How can a binder hold a surface where charged side chains, nonpolar patches and exposed backbone lie side by side, when every polar group it covers must give up contact with water? This is the problem posed by a site on bacterial peptide deformylase, the enzyme that removes the formyl group from newly made proteins. The binder is a nanobody, with three binding loops called CDR1, CDR2 and CDR3. Every structure and outcome here is computed, and none has been checked by experiment.

The target sequence is: MALLPIVIYPDPRLEQVSEPVTDINDEIRTLVADMVETLYASDGVGLAAVQIGALKRIFVLDPTFAGGTKTDPALVFINPEIVFTEGKIKEEEGCLSLPGVFIPVERFAKSRVRATNLAGETFELEGTGLLSRAFQHELDHLDGNLTIMKIGGIRRRLALRKLRTPEEEE

The starting nanobody is: QVQLQESGGGLVQAGGSLRLSCAASGTNIENSFDGWYRQAPGKEREFVATITDDGNTNYADSVKGRFTISRDNAKNTVYLQMNSLKPEDTAVYYCAVVSGQGDFRLYWGQGTQVTVSS

Structure prediction before any mutation:
Amino acid sequence: MALLPIVIYPDPRLEQVSEPVTDINDEIRTLVADMVETLYASDGVGLAAVQIGALKRIFVLDPTFAGGTKTDPALVFINPEIVFTEGKIKEEEGCLSLPGVFIPVERFAKSRVRATNLAGETFELEGTGLLSRAFQHELDHLDGNLTIMKIGGIRRRLALRKLRTPEEEE
Amino acid sequence: QVQLQESGGGLVQAGGSLRLSCAASGTNIENSFDGWYRQAPGKEREFVATITDDGNTNYADSVKGRFTISRDNAKNTVYLQMNSLKPEDTAVYYCAVVSGQGDFRLYWGQGTQVTVSS
């Protein structure tokens, strides 16, 4: 298990479509373990595999985000897809790969994800509000989409200037 | 920026009750997951209770039936009602908020001490 650096925009991997997992083998189990370790070491409650440099269709969520405890396993979503959506909600979102940047994003207020767990079992999980937004946010990462791509023109350039440390103002 | 301030801790006899409060600023708790965690000396921080943005609650087995999490959206405040307290409940209690406003992050308060004497 290793703590891996978070991939930061504009690294081109963040804009690539992640590949489906076809075999849940020891390489995938190691990747998920690295993702979970990296997630717990960060301030975030969700992480897509591409954010640690792996172009696999996997994201993980902190168990407390879904009502569990720190002693519960992280929620693992292999080959996730959204199979139901309802309603609308618009709130600011941040991102581990866009430090210091916050973008208002419209999401479905309710969504249901179908995915495979590490045991190879298909499951569905429905979320509302923050959990629904998290599903859509992490799935966007797997499609090469970042929140910054939802704004353009001068707003995008201003947001990008805030990216990085506070000492880089230009 | 999200800031959390806990209050309501103190010293109490076993079997007694306390109510902890967590006042939030910089986020609306109605749009967040809110929780209480605790840390006893020499132990890792452990989950106590959560309430989701749609009002669903979850509790650690050790406190179920004794503790109740709630929130008052008008006061932007999360509560933990602790009844039938035991010496094993002695810990620093932390408020936590998971907020998509500002960065899909888990934010922590500074903690409030609860001491239950036998």
């Amino acid at each position: 298990m290793a703590l891996l650096p978070i991939v930061i925009y504009p690294d081109p991997r963040l804009e690539q479509v992640s590949e489906p997992v076809t075999d849940i083998n020891d390489e995938i189990r190691t990747l998920v373990a690295d993702m979970v370790e990296t997630l717990y070491a960060s301030d975030g409650v969700g992480l897509a595999a591409v954010q640690i440099g792996a172009l696999k269709r996997i994201f993980v969520l902190d168990p407390t985000f879904a009502g569990g405890t720190k002693t519960d396993p992280a929620l693992v979503f292999i080959n996730p897809e959204i199979v139901f959506t309802e309603g609308k909600i618009k709130e600011e979102e941040g991102c581990l790969s866009l430090p210091g940047v916050f973008i208002p994003v419209e999401r479905f207020a309710k969504s249901r994800v179908r995915a495979t767990n590490l045991a190879g079992e298909t499951f569905e999980l429905e979320g509302t509000g923050l959990l629904s937004r998290a599903f859509q946010h992490e799935l966007d990462h797997l499609d090469g989409n970042l929140t910054i791509m939802k704004i353009g023109g001068i707003r995008r350039r201003l947001a990008l200037r805030k990216l990085r440390t506070p000492e880089e103002e230009e | 920026q999200v800031q959390l301030q806990e209050s309501g801790g103190g010293l109490v006899q076993a079997g007694g009750s306390l109510r902890l409060s967590c006042a939030a600023s910089g986020t609306n708790i109605e749009n967040s997951f809110d929780g209480w965690y605790r840390q006893a000396p020499g132990k890792e921080r452990e989950f106590v209770a959560t309430i989701t943005d749609d009002g669903n609650t979850n509790y650690a087995d050790s406190v179920k039936g004794r503790f109740t999490i709630s929130r008052d959206n008008a006061k932007n405040t999360v509560y933990l009602q602790m009844n039938s307290l035991k010496p094993e409940d002695t810990a620093v209690y932390y408020c936590a908020v998971v907020s998509g406003q500002g960065d899909f992050r888990l934010y922590w308060g500074q903690g409030t001490q609860v001491t239950v004497s036998s």

Residues are numbered sequentially along each chain, not by an antibody scheme. Each step makes one replacement in the reference, the best design so far, and is judged against it.

In CDR3, the binder's Phe104 nestles among the target's Glu93, Leu130, Arg133, Ala134 and His137, and makes a backbone hydrogen bond with Val45. Would F104P hurt the binder's grip on the target? Yes, it is predicted to weaken binding. The variant has no reliable modelled placement. Proline lacks both the aromatic ring and a backbone NH, so it probably cannot fill this pocket or pair with the target in the same way.

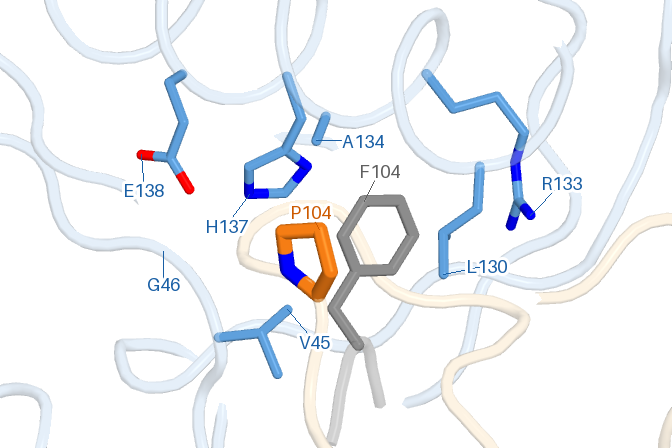
F104P is shown near the target's Val45, Leu130 and His137, with the old side chain gray, the new one orange and target residues blue. Throughout, dashed lines are the polar contacts of just the one model drawn; the discussion ignores those that don't recur across predictions.

Does F104E, which puts an acid in place of that same enclosed ring, push affinity up or down? Down, by prediction. Again the binding arrangement is uncertain. Glutamate keeps the backbone NH, which suggests that the side chain itself matters: a charge is costly to bury beside the target's Leu130 and Ala134.

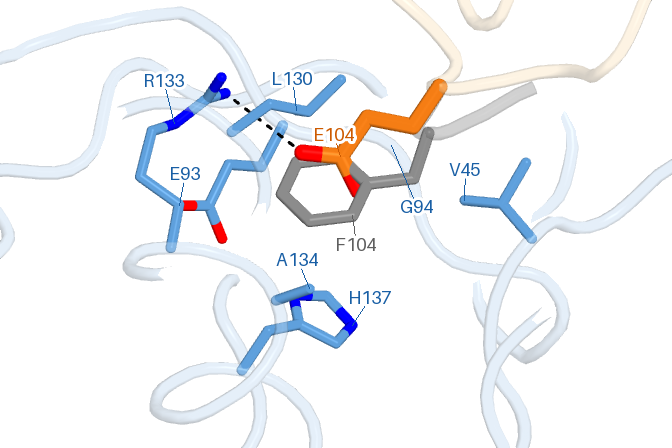
F104E is shown with the target's Glu93, Leu130, Arg133 and Ala134.

Gln101, also in the binder's CDR3, only grazes the target's Glu92. Would you expect Q101R to loosen the hold? No, the modelled hold tightens, and this variant becomes the reference. Arg101 forms a salt bridge with Glu92 and lies against the target's Phe102, a plausible benefit of a long, positive side chain. The binder's Asp103 also shifts, trading its contacts with the target's Gly94 and the Cys95 backbone for hydrogen bonds to Gln51 and His137, close to Glu138.

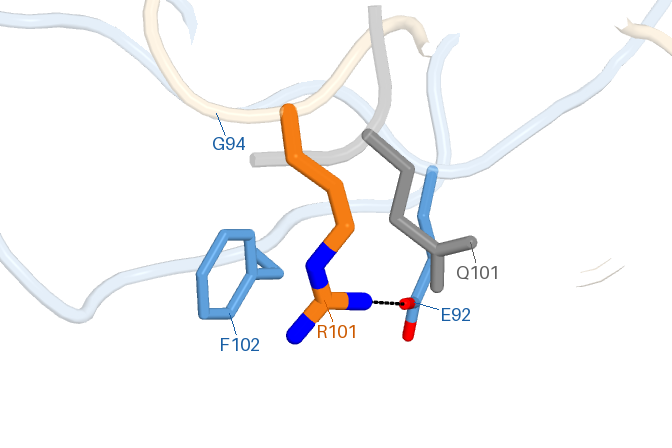
Q101R is shown in superimposed designs with the target's Glu92, Gly94 and Phe102.

In CDR2, the binder's Asp54 hydrogen-bonds to the target's Thr128. Would D54F hurt the grip? Yes, predicted binding weakens. The new ring rests against the target's Ile89 and Ala109, but the hydrogen bond is gone, and the nonpolar contact apparently does not repay that loss.

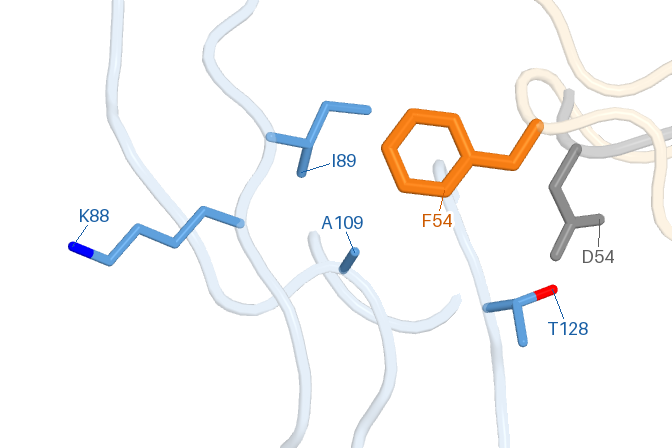
D54F is shown with the target's Ile89, Ala109 and Thr128.

F104Y adds a hydroxyl to the binder ring that sits among the target's Leu130, Arg133, Ala134 and His137. Which way does affinity move? Sharply down, in the prediction. No dependable pose emerges, so the cause can only be inferred. The pocket may have neither room nor a hydrogen-bonding partner for the hydroxyl. Taken with proline and glutamate, tyrosine suggests a closely fitted nonpolar site, where being aromatic is not enough.

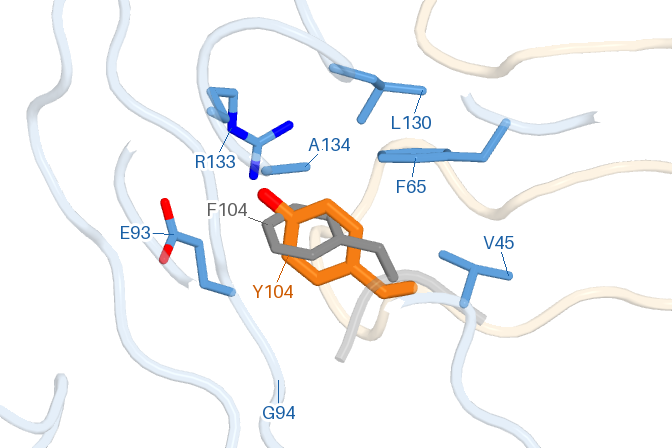
F104Y is shown with the target's Val45, Phe65, Leu130 and Ala134.

The binder's Gly100, in CDR3, makes a backbone hydrogen bond with the target's Gly94. Would you expect G100S to loosen the hold? No, the predicted hold is about the same, and the reference keeps glycine. Serine preserves that bond, touches the target's Glu93, and hydrogen-bonds to Arg133 and the backbone of Glu92. These additions may only offset the cost of taking the hydroxyl out of water.

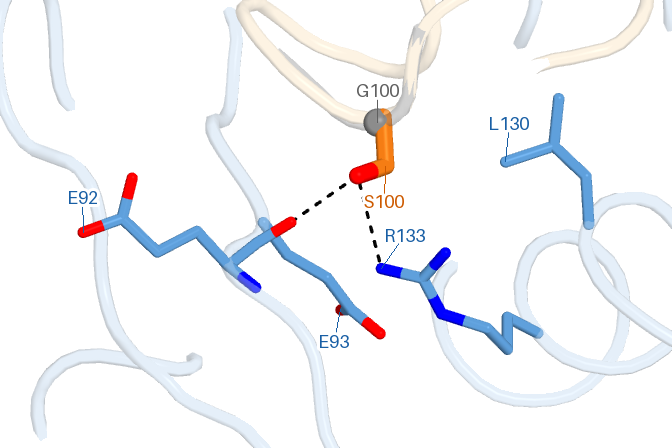
G100S is shown with the target's Glu92, Glu93 and Arg133.

In CDR1, the binder's Ser32 brushes the target's Leu130. Would S32E hurt the grip? Yes, it is expected to weaken binding. Glutamate makes the same faint contact, and the binder's Phe33 now reaches Leu130 too. The contacts do not explain the decline, though an unpaired charge beside a leucine could contribute.

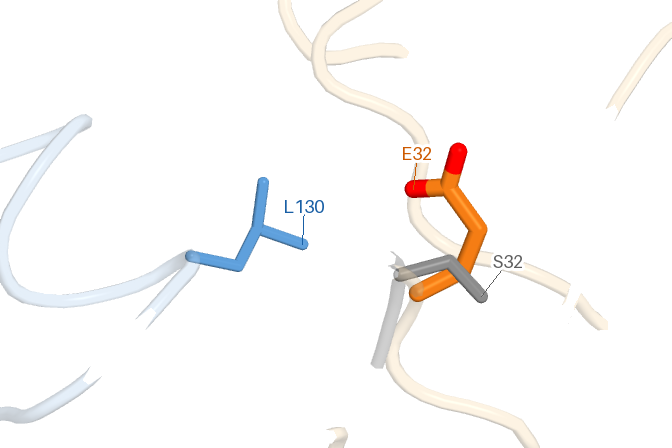
S32E is shown with the target's Leu130.

Next door, the binder's Phe33 leans on the target's Thr64 and Phe65. Does F33E send affinity up or down? The calculation says down. Glutamate only skims the target's Phe65 and Leu130. A carboxylate is likely a poor substitute for a ring that covers this largely nonpolar patch.

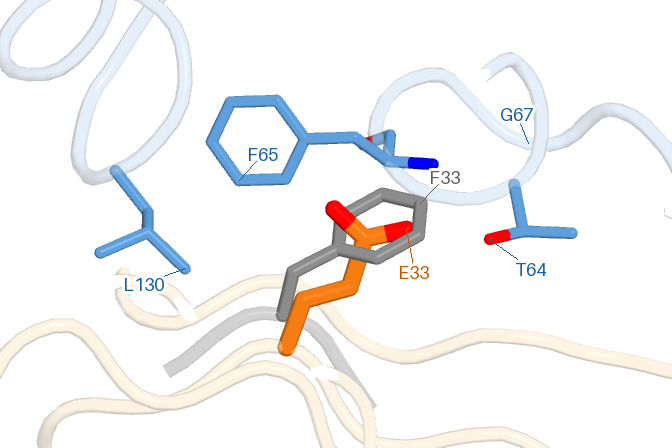
F33E is shown with the target's Thr64, Phe65 and Leu130.

The binder's Arg101 pairs with the target's Glu92 and lies against Phe102. Would you expect R101P to loosen the hold? Yes, the predicted hold loosens. The variant cannot be placed with confidence. Proline removes the positive charge and the long side chain while restricting the backbone, and any of these could be responsible.

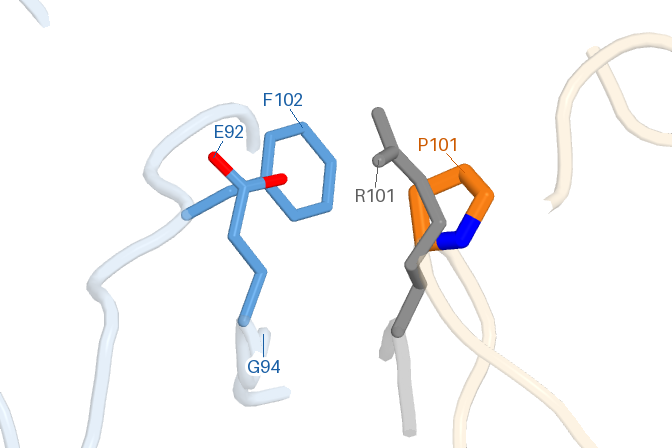
R101P is shown in superimposed designs with the target's Glu92, Gly94 and Phe102.

In CDR2, the binder's Asp53 sits against the target's Gly129 and hydrogen-bonds to the backbone of Leu130. Would D53A hurt the grip? Yes, predicted binding is much weaker. The model no longer settles on a trustworthy arrangement. Leu130 lies at the start of a helix, where backbone NH groups lack partners within the helix, so the aspartate probably supplies a cap that alanine cannot.

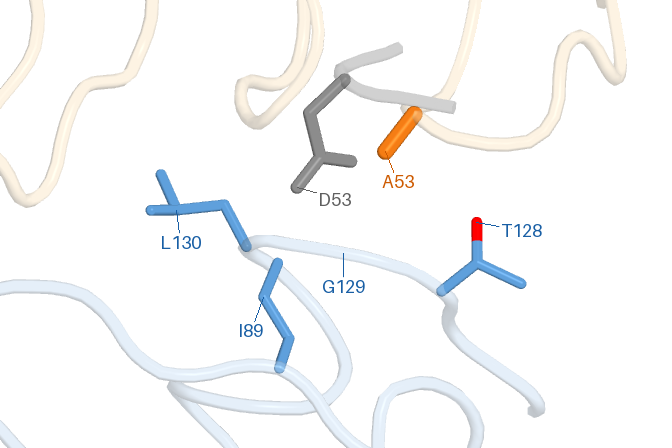
D53A is shown with the target's Thr128, Gly129 and Leu130.

In CDR3, the binder's Asp103 makes backbone hydrogen bonds with the target's Val45 and Gly46, further hydrogen bonds to Gln51 and His137, and contacts with Cys95 and Leu96, all close to the acidic Glu138. Does D103G push affinity up or down? Up, according to the prediction, and the reference now carries Q101R/D103G. Glycine makes only light contact with the target's Gly94 and Cys95. However, the binder's Arg101 gains a backbone hydrogen bond and closer contact with Glu92, and its Asp53 settles against Leu130. Relief from charge repulsion and greater freedom for the loop may together outweigh the lost bonds.

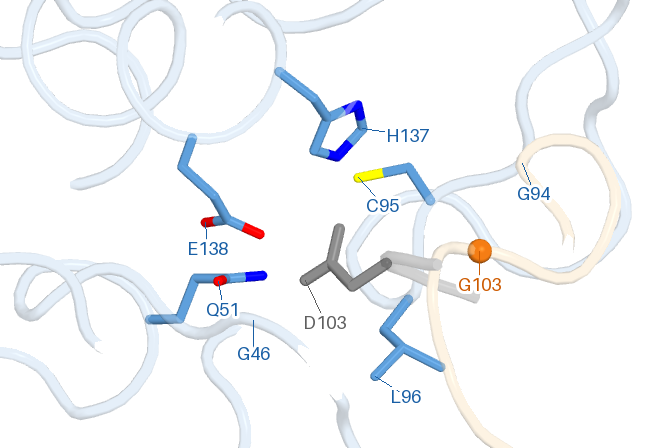
D103G is shown with the target's Gln51, Cys95, His137 and Glu138.

The binder's Arg101 now has backbone hydrogen bonds with the target's Glu92 and Gly94, alongside its salt bridge and its contact with Phe102. Would you expect R101N to loosen the hold? Yes, it loosens in the model. Asparagine scarcely reaches those residues, and the binder's Asp53 loses its close packing against Leu130. Glutamine, proline and asparagine have each fared worse than arginine, which points to the value of length combined with positive charge.

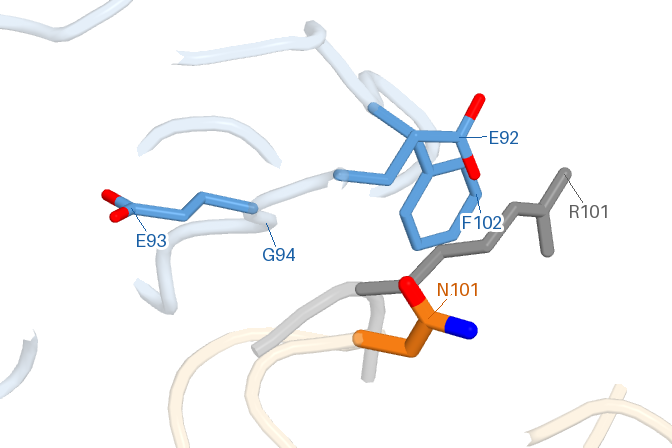
R101N is shown with the target's Glu92, Gly94 and Phe102.

Back in CDR2, the binder's Asp54 still hydrogen-bonds to the target's Thr128. Would D54R hurt the grip? Yes, binding is predicted to weaken. Arginine lies against Thr128 without making the bond. As with phenylalanine, a larger side chain seems unable to make up for a short, well-placed hydrogen-bond acceptor.

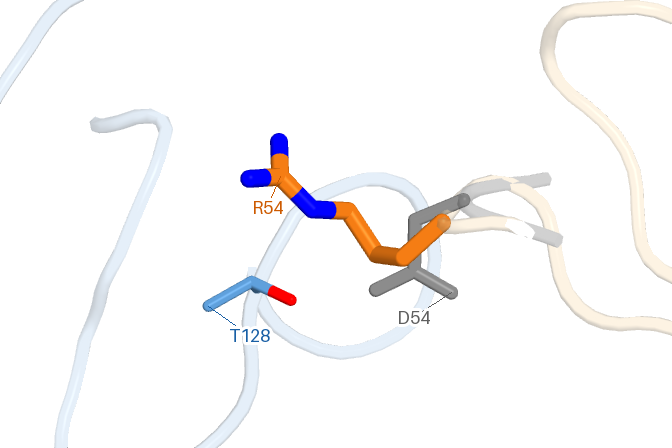
D54R is shown with the target's Thr128.

The binder's Gly103 lightly touches the target's Gly94 and Cys95. Does G103N move affinity up or down? Far down, by prediction. No credible placement is found. Asparagine is neutral, so repulsion from the target's Glu138 cannot be the whole story at this position. Glycine's small size or backbone freedom probably matters, although that leaves unexplained why the similarly sized aspartate could be accommodated.

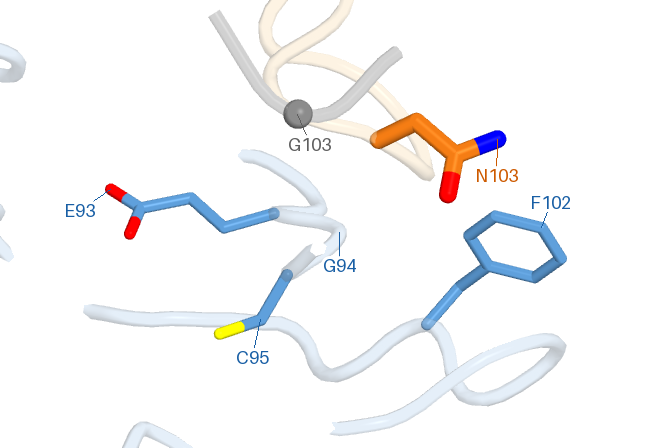
G103N is shown in superimposed designs with the target's Glu93, Gly94 and Cys95.

Farther along CDR3, the binder's Leu106 makes a backbone hydrogen bond with the target's Asp43. Would you expect L106F to loosen the hold? No, the predicted hold tightens greatly, and the replacement joins the reference. Phe106 keeps the bond and spreads against the target's Asp43, Val45 and Asp62. Elsewhere, the binder's framework Phe47 gains contact with the target's Thr64, and its Val98 with Phe65. The broad ring appears to cover surface that leucine leaves unused, perhaps seating the whole nanobody more snugly.

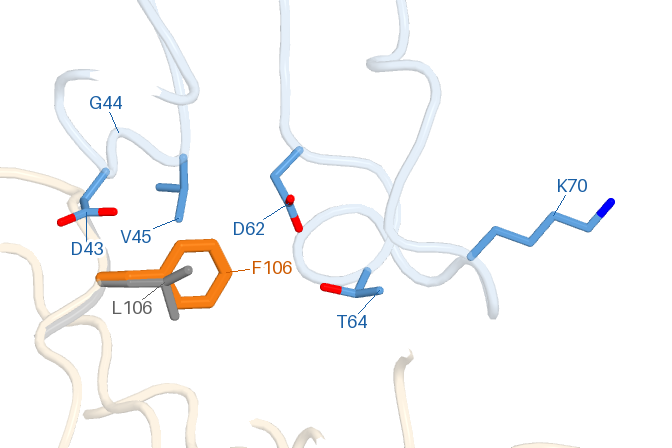
L106F is shown with the target's Asp43, Val45 and Asp62.

The binder's Gly100 retains its backbone hydrogen bond with the target's Gly94. Would G100P hurt the grip? Yes, modelled binding weakens. Proline keeps the bond and adds contact with the target's Leu130 and Arg133, so the contacts alone do not explain the result. Since serine is tolerated here in an earlier reference, proline's rigid backbone is a likelier cause than the mere presence of a side chain.

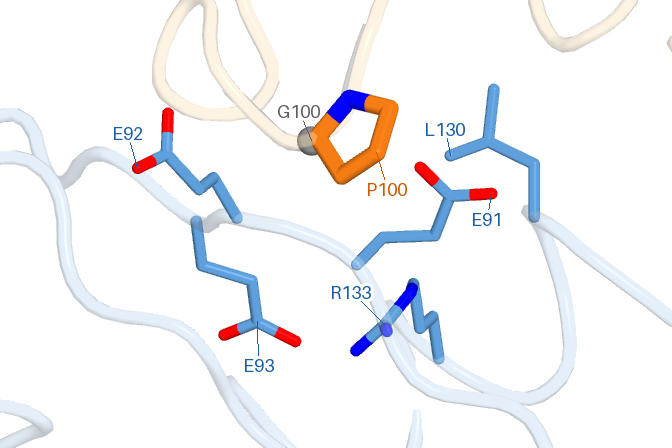
G100P is shown with the target's Glu93, Leu130 and Arg133.

The best design overall carries Q101R/D103G/L106F, all in CDR3. It is predicted to bind far better than the starting nanobody, and its modelled interface is confident.

Its sequence is: QVQLQESGGGLVQAGGSLRLSCAASGTNIENSFDGWYRQAPGKEREFVATITDDGNTNYADSVKGRFTISRDNAKNTVYLQMNSLKPEDTAVYYCAVVSGRGGFRFYWGQGTQVTVSS

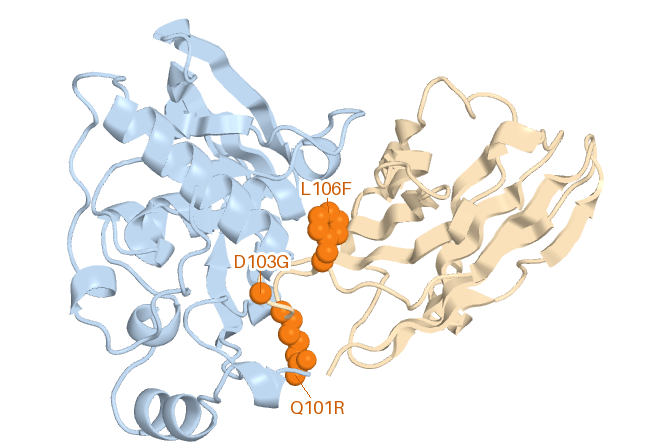
The whole final complex is shown with the target pale blue, the binder pale orange and the side chains that differ from the start as orange spheres.

What does this target want from a binder? The predictions favor a CDR3 that pairs its backbone with the target's Asp43, Val45, Glu92 and Gly94 and places a few well-matched side chains. These are phenylalanine at 104 in the pocket by the target's Leu130 and Ala134, another at 106 against Val45, and a long, positive arginine at 101 beside Glu92. Glycine is preferred at 103, while 100 accepts glycine or serine. In the other loops, the predictions favor a ring at 33 against the target's Phe65, and short aspartates at 53 and 54 that hydrogen-bond to the Leu130 backbone and to Thr128. The binder's Val98 and Arg105 and its framework Tyr37, Phe47 and Trp108 also make contact, as does Asn58 in CDR2, but no step tests them.

The predictions disfavor proline at 100, 101 or 104, glutamate at 32, 33 or 104, tyrosine at 104, asparagine at 101 or 103, and giving up the hydrogen bonds at 53 and 54. Extra contacts are not enough on their own: the favored side chains appear to match the space and charge around them while leaving the loop free to lie against the target.